Design review of a minibinder against a Microbacterium DUF4935 protein

The surface covered on the target, a DUF4935 domain-containing protein from Microbacterium, combined helices bearing nonpolar and charged side chains with several loops of similarly mixed character. The starting design was a helical minibinder of 94 residues, which met this surface with its second, third and fifth helices and its C-terminal tail. All structures and binding effects described here were computed, not measured.

Target sequence: MPTYQYFPARYEGPIRTLLLDANVTAHLDTIARKGTEYADGVVNRRMADLVRRLDADARVLPGLGAGEGVMRRAGLQDVSNYRRRSENAQELLAGDRSRITAWLEGEALPDPRVPGDAEHPSEIGTEEFEIVRENLLIPSYAVMLKAYQLYLQGRSPESGFRVLAGFAEELFARGSREVLLGALLLAGNHTGREMALNIMKLREQKDLASTLDALWNTSFDLTHSRVATMPSLPEFRGAFEVPCVFVTDDRHLGRFLQILQPAGAMSMKRGGGITGDHAYLKRVLQDGMLAKVVEIVEAGNDRALNETTDVEDMARIRRYRARAYADQLEGWLAERLDG

Starting binder sequence: MSSSLSGLGPVETAEDLEKALRKKFGSRADLVILYIKMLKEGDDEYKNVLKDYFNEEELEEIEKAAKLAEKLGDKDIKKLAIKAFLYLLGFFPA

The two are predicted to dock like this:
Amino acid sequence: MPTYQYFPARYEGPIRTLLLDANVTAHLDTIARKGTEYADGVVNRRMADLVRRLDADARVLPGLGAGEGVMRRAGLQDVSNYRRRSENAQELLAGDRSRITAWLEGEALPDPRVPGDAEHPSEIGTEEFEIVRENLLIPSYAVMLKAYQLYLQGRSPESGFRVLAGFAEELFARGSREVLLGALLLAGNHTGREMALNIMKLREQKDLASTLDALWNTSFDLTHSRVATMPSLPEFRGAFEVPCVFVTDDRHLGRFLQILQPAGAMSMKRGGGITGDHAYLKRVLQDGMLAKVVEIVEAGNDRALNETTDVEDMARIRRYRARAYADQLEGWLAERLDG
Amino acid sequence: MSSSLSGLGPVETAEDLEKALRKKFGSRADLVILYIKMLKEGDDEYKNVLKDYFNEEELEEIEKAAKLAEKLGDKDIKKLAIKAFLYLLGFFPA
Repeated sequence: MPTYQYFPARYEGPIRTLLLDANVTAHLDTIARKGTEYADGVVNRRMADLVRRLDADARVLPGLGAGEGVMRRAGLQDVSNYRRRSENAQELLAGDRSRITAWLEGEALPDPRVPGDAEHPSEIGTEEFEIVRENLLIPSYAVMLKAYQLYLQGRSPESGFRVLAGFAEELFARGSREVLLGALLLAGNHTGREMALNIMKLREQKDLASTLDALWNTSFDLTHSRVATMPSLPEFRGAFEVPCVFVTDDRHLGRFLQILQPAGAMSMKRGGGITGDHAYLKRVLQDGMLAKVVEIVEAGNDRALNETTDVEDMARIRRYRARAYADQLEGWLAERLDG
Repeated sequence: MSSSLSGLGPVETAEDLEKALRKKFGSRADLVILYIKMLKEGDDEYKNVLKDYFNEEELEEIEKAAKLAEKLGDKDIKKLAIKAFLYLLGFFPA
């Protein structure tokens, strides 16, 4: 029976903070608005299993998942629909968990949802959406665009990955899940490349616009999953109750997230970054590429640790670079794909 | 009675607090804003983390700011903390 994918996959005790991807949030919104009979019984049981894993006091944060429809490539869209989806998902899961579980499994119970108020207080608004879009999504998207450009150019695995890592370093302080996904695309063996292509959904696209949207959605998923790692950093201790868990229905994304390892004791002050699970990486990279990928990523992490530029100045420079590079790469892809 | 951070004007709103913190702490202000929401009385582990970034005089100002924040609207302070969290997240793209 298919199940949701959880990141991190291993944790102690019931989930205390739950982050939902856009599909899971949309499913909860549909159930909240229309009832369980509107949804597939397999999906309802999968949701019931998720609810059983929540601590009694768990906090459900559907804001970024509901926010995917708002934070688009061209700008913010459809903010009012975000509030409805976020409110419905959050209030449905705040109810009596045993009643919700029974209802999802088909018991004829009254709808446990408290009818949504159009003016439900939101923790995330327009300003926060723009911060996420400009500081997190656009840089991630630029890296995904670059990875795809290098893939289409047919560069050798090592050469392509070195160019990608160098490009990403201009946009991020340190090694990232975007760079590791790019390693699977550019330097993966058959299994690794298939994983990357499935996560990025690149084979399904028939035109420029859908290709750019697929790359944007990938950057959104990676950015969203990143939030679940923050409680492991000393500077963010207590920002979320732990275990803090990201949930997705994307099996390929879930498997990829298992590669990600916190690089020791990551912190703002000491740096660090994702270097990946070496045993897993060896199984999905071409022969001889593990050592090179690790060397390149670790060298970038070391350079980032020695960065002395004022944090606010670097953030502004990186936002400018990311937008400029994304525009240039979109132009390159337009020439390549639309002729 | 008007409350203030050292050398800064009165703090009556969350916006006033944010402006005062950004003026006093510069690039570290986002970390201060995050800790103001998360800092709990008697949580020595958080205080030890703060010691890596702030000297004793600054820590006293952070505690003073946390007390001012308690008198402001919790929703407004939480919103500032979320914004600070999102800015800080941009420097750990792991």

The first candidate combined L86M and L88F, and scoring against the target placed its predicted binding far below that of the starting design. Both positions lay in binder helix 5, where L86 had rested against target E128 and V132, and L88 against target F236 and M268. The variant could not be placed reliably on the target, so the contacts offered no explanation and neither substitution could be singled out. Both were dropped.

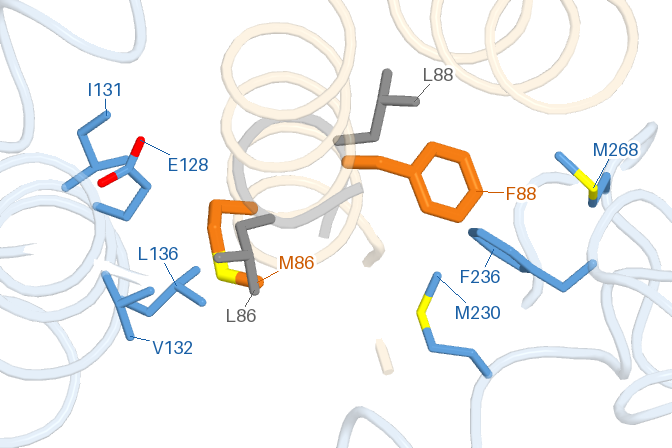
Binder L86M and L88F, with old side chains in gray, new ones in orange and target residues, including E128, V132, F236 and M268, in blue. The close-ups each come from a single predicted structure, whose polar contacts are dashed; the text counts only contacts that most of the models share.

With L31Y and P93G, predicted binding strength was higher than for the starting design. In binder helix 2, Y31 lay against target E235, as the leucine had. In the tail, G93 gave up the proline's contacts with target F172 and R174 but kept its backbone hydrogen bond to target R226. The binder shifted, adding hydrogen bonds from its K37 to the backbone of target G238 and from its D52 to target S267. A more flexible tail may have allowed this, although the substitutions were not tested separately. This became the best design so far.

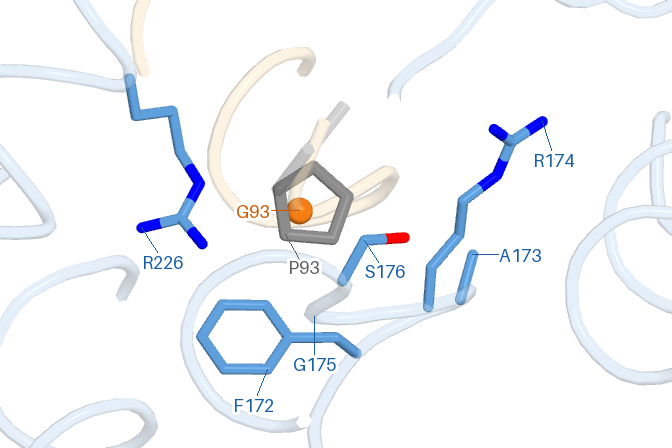
Binder P93G beside target F172, R174, G175 and R226.

Carrying F25N and Y46L, the binder was expected to grip the target far worse than the best design so far. In helix 3, Y46 had contacted target E235 and R237 and hydrogen-bonded to the E235 backbone, whereas leucine, shorter and without a hydroxyl, made no lasting contact. Position 25 in helix 1 had no stable contact with either side chain, so any effect there was probably through the binder's own fold. The pair was discarded.

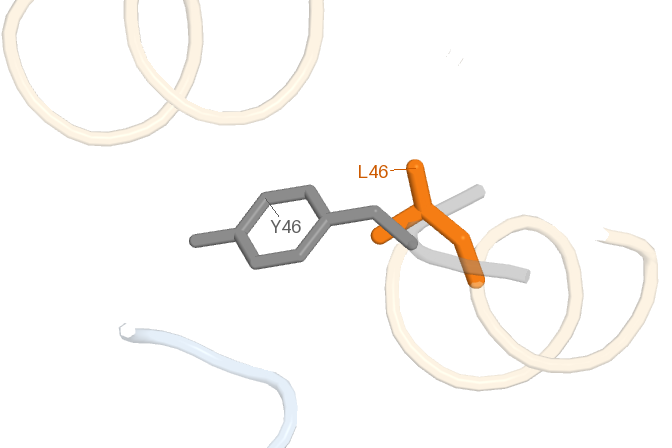
Binder Y46L, with the old binder laid onto the new pose and no target residue near enough to be drawn.

Scoring of I82T placed its predicted binding about level with the best design so far. This helix 5 isoleucine had only grazed target E123 and E128, and threonine still grazed E128, suggesting that the side chain contributed little. Hydrogen bonds from binder D52 and G93 were lost without an evident penalty. I82 was retained.

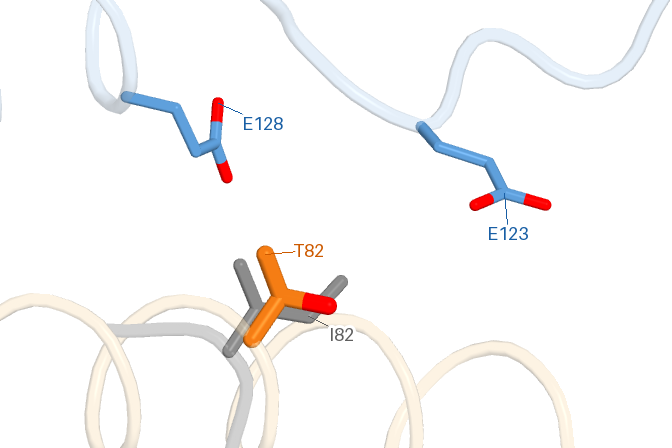
Binder I82T beside target E123 and E128.

Modelled binding for the D43N and D52E variant was far weaker than for the best design so far. Binder D43, in a loop, had formed a salt bridge with target R237. Binder D52, in helix 3, had paired with target R270 while also engaging S267 and K269. One substitution removed a charge and the other lengthened an acidic side chain, so either could have upset these pairings, but no dependable bound arrangement emerged to show it. Both aspartates stayed.

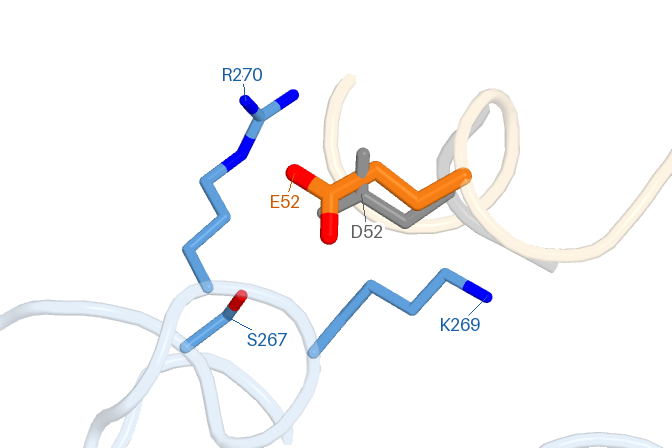
Binder D52E, with the variant laid onto the earlier design's pose, beside target S267, K269 and R270.

With L86W and F91K, both in helix 5, the binder was predicted to grip better than the best design so far. L86 had touched target E128, I131 and V132. The larger tryptophan reached target L64, E123, I124, E128, V132, L136 and V227 and hydrogen-bonded to the E123 backbone, apparently filling a largely nonpolar pocket. Binder F91 had only skimmed the surface, whereas K91 lay along target V311 and A315 and formed a salt bridge with E312. Either change could have outweighed the lost salt bridge between binder K83 and target E127. Both were carried forward.

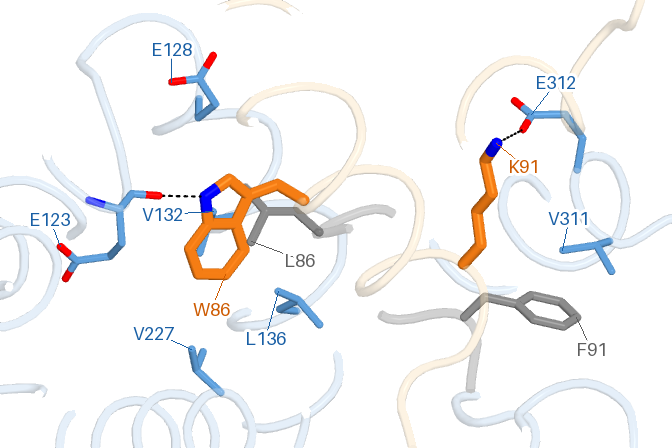
Binder L86W and F91K among target E123, V132, L136, V227, V311 and E312.

W86N, tried alone, fell far below the best design so far in computed binding. Asparagine touched only target I131, giving up the pocket and the hydrogen bond to target E123. A small polar side chain seemed unable to replace the broad indole ring, and a new salt bridge from binder R22 to target E312 did not compensate. W86 was kept.

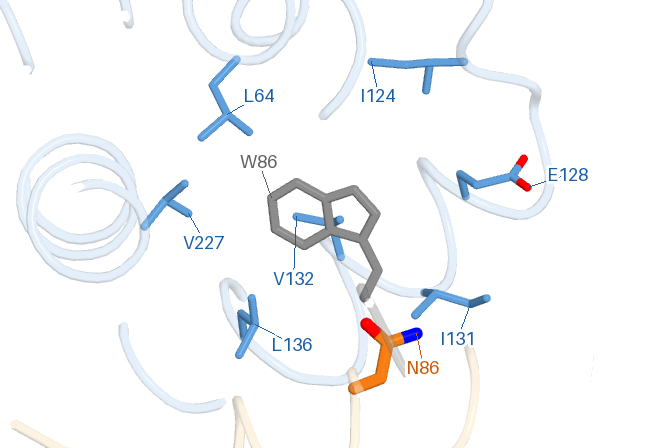
Binder W86N among target L64, I124, I131, V132 and L136.

Predicted binding strength for the Y53E variant was lower than for the best design so far. From helix 3, the tyrosine had leaned on target E235 and K269, hydrogen-bonding to the former and to the backbone of the latter. Glutamate contacted target M268 instead. It lacked the ring's reach, and its negative charge was probably a poor match for target E235. The substitution was dropped.

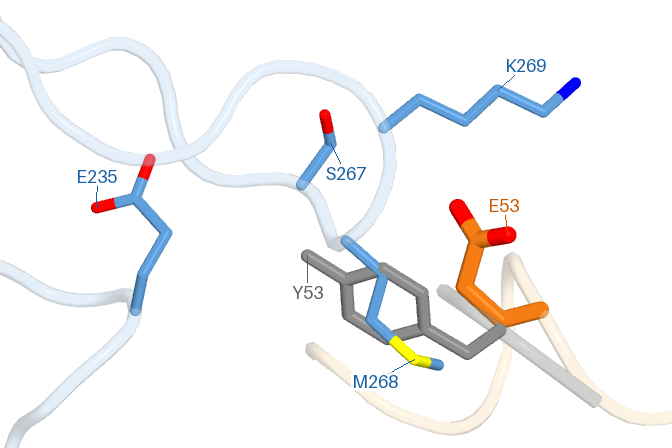
Binder Y53E beside target E235, S267, M268 and K269.

With D43G and W86F, the modelled grip was worse than that of the best design so far. Glycine removed the binder loop's salt bridge to target R237, and the bridge from binder E45 to that arginine also disappeared. F86 still touched target I124 and V132, but covered less of the pocket and had no ring NH to offer the target E123 backbone. Either loss could have mattered, and neither substitution was kept.

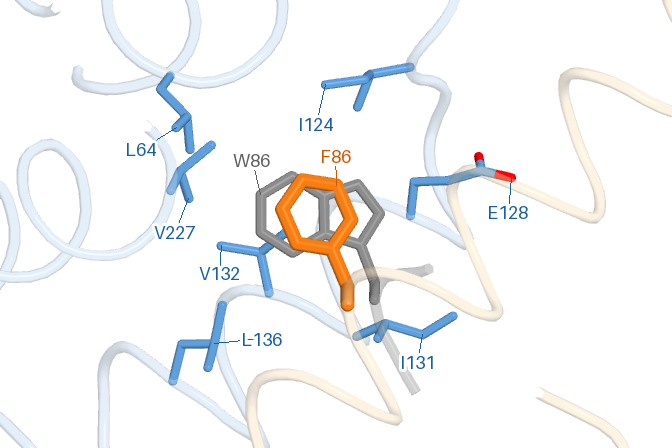
Binder W86F among target L64, I124, V132, L136 and V227.

Scoring put E45K with L89V far below the best design so far in predicted binding. In helix 3, E45 had paired with target R237, while lysine, sharing the arginine's charge, found no stable partner. In helix 5, the shorter V89 retained target L136, R226 and M230 but no longer reached F236. Binder W86 also lost its hydrogen bond, and binder K91 its salt bridge. Charge reversal and looser packing were both plausible causes, and the pair was set aside.

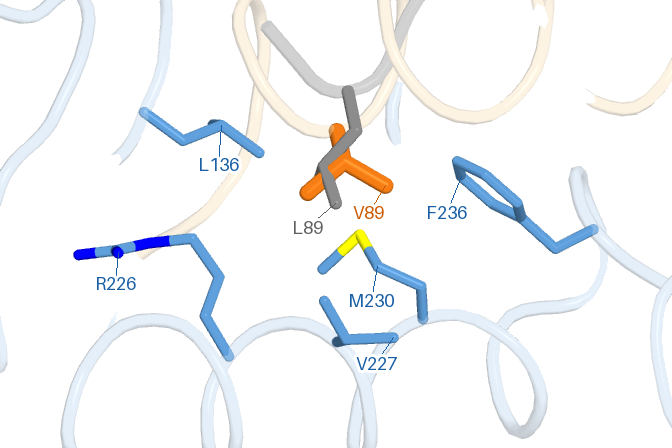
Binder L89V among target L136, R226, V227, M230 and F236.

Computed binding strength for F92E seemed level with the best design so far. At the end of helix 5, the phenylalanine had touched target M268 and V311. Glutamate kept the M268 contact and formed a salt bridge with target R174, which may have offset the lost nonpolar contact. F92 stayed.

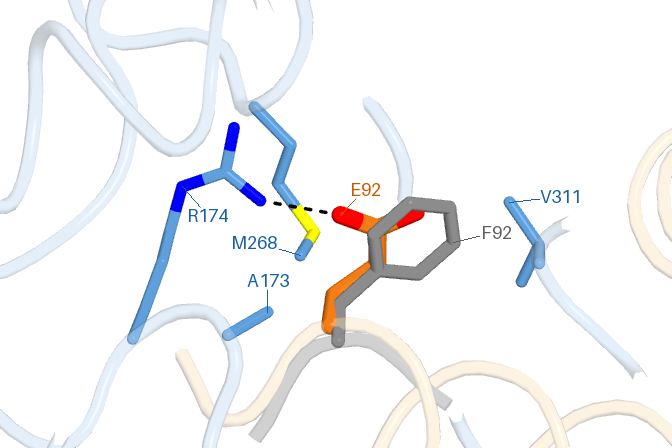
Binder F92E beside target A173, R174, M268 and V311.

With W86N and K91D, the binder was expected to hold the target far less well than the best design so far. No credible placement was found, so the new contacts were unknown. W86N had already been very costly alone, which left the effect of K91D unresolved, although an aspartate could not have preserved the lysine's salt bridge with target E312. Neither was adopted.

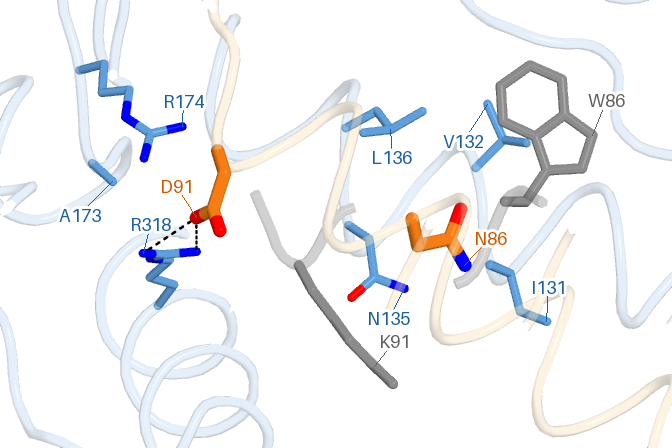
Binder W86N and K91D with target I131, V132, L136, R174 and R318.

Scoring of L34R placed its predicted binding above the best design so far. In helix 2, the leucine had merely brushed target E235. Arginine lay against target F236 and hydrogen-bonded to the backbone of target E235 and R237, so its length and hydrogen-bond donors appeared to suit the loop's carbonyls. The binder's tail also gained backbone hydrogen bonds with target R174, G175 and R177. The substitution was carried forward.

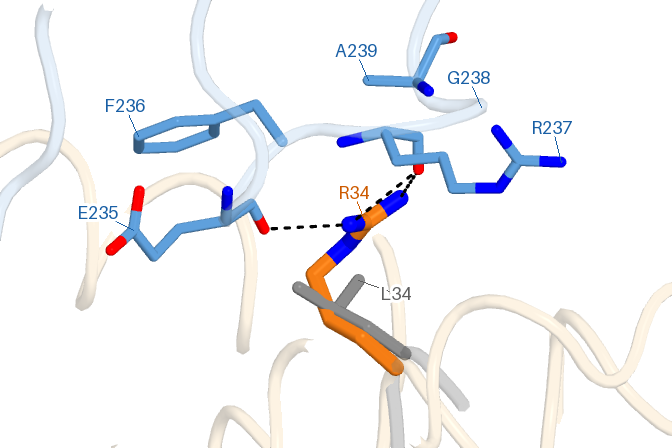
Binder L34R beside the target loop from E235 to A239.

Binding for the Y31A and L89E variant was predicted to be far weaker than for the best design so far. Binder Y31 had rested on target E235, and binder L89 had nestled among target L136, R226, V227, M230 and F236. Burying a carboxylate in that mostly nonpolar patch was a plausible cost, but the variant's placement was too uncertain to confirm this, and removing the tyrosine may also have mattered. Both were dropped.

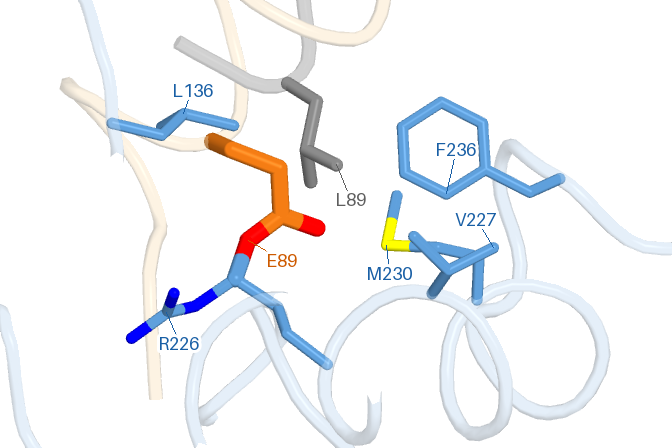
Binder L89E among target L136, R226, V227, M230 and F236.

With V49H and F92M, the computed grip was far worse than that of the best design so far. In helix 3, H49 kept the valine's contact with target P234 but lost E235. Binder F92 had by then settled among target R174, M230, L233, M266 and M268, whereas methionine touched only target F236. The salt bridge from binder D52 to target R270 also went. The earlier tolerance of F92E hinted that histidine contributed, but F92 had sat differently in that design, so the cause remained open. Neither was kept.

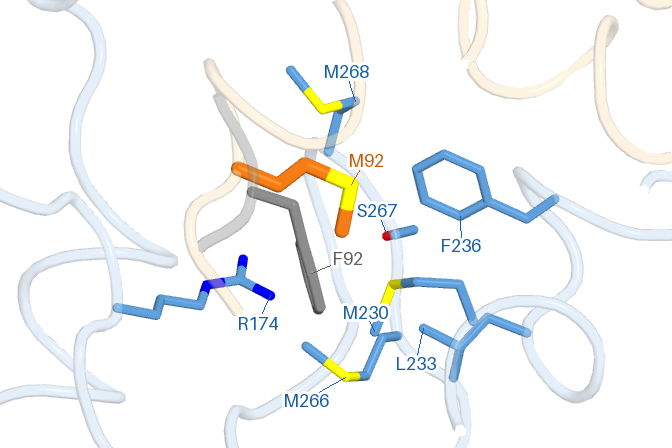
Binder F92M among target R174, M230, L233, F236, M266 and M268.

R34E with L88R came out below the best design so far in predicted binding. Binder E34 could not donate the arginine's hydrogen bonds and only grazed target G238 and A239. Binder R88 kept the leucine's contact with target F236 and added a hydrogen bond to the target E235 backbone. A donor supplied from helix 5 apparently did not make up for the one lost from helix 2, although neither substitution was tried alone. The pair was discarded.

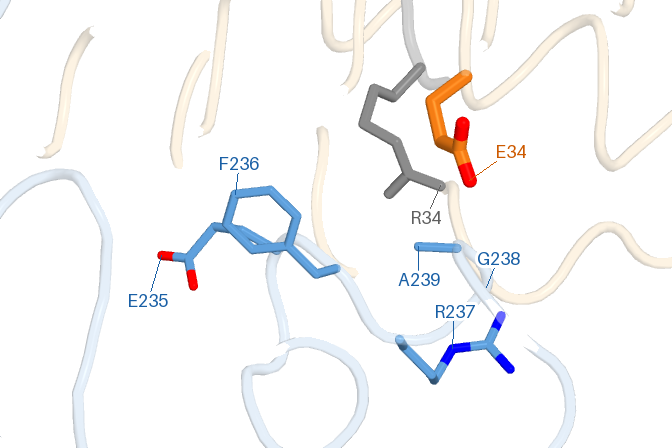
Binder R34E beside target E235, F236, R237, G238 and A239.

The best design overall carried L31Y, L34R, L86W, F91K and P93G. It was predicted to bind far better than the starting design, and its interface was modelled with confidence.

Final binder sequence: MSSSLSGLGPVETAEDLEKALRKKFGSRADYVIRYIKMLKEGDDEYKNVLKDYFNEEELEEIEKAAKLAEKLGDKDIKKLAIKAFWYLLGKFGA

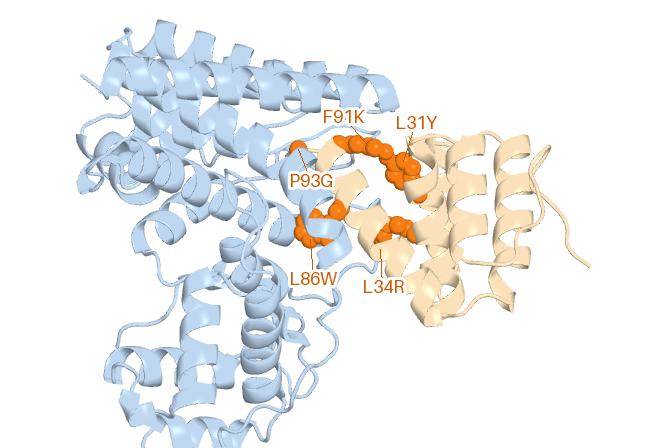
The whole final complex, with the target in pale blue, the binder in pale orange and side chains that differ from the start as orange spheres.

The predictions favored a binder that set large nonpolar side chains from helix 5 against the target's helices. Tryptophan at binder position 86 reached into the pocket around target L64, I124, V132 and L136 and bonded to the E123 backbone, while leucine at 89 covered the patch around target M230 and F236. Along the target loop from P234 to R237, they favored arginine at binder position 34 as a long hydrogen-bond donor and tyrosine at 53 over glutamate. Evidence from paired substitutions, and therefore less certain, supported binder Y31, Y46, V49 and G93, acidic D43 and E45 facing target R237, D52 facing target R270, and lysine at 91, although its salt bridge was absent from the final model.

Binder positions 82 and 92 tolerated threonine and glutamate, respectively, in the designs where these were tried. The predictions argued most directly against a small polar residue at binder position 86 and an acid at 53. More tentatively, they disfavored shortening or charging binder L89, reversing the charge at 34 or 45, and removing the side chains that held target R237.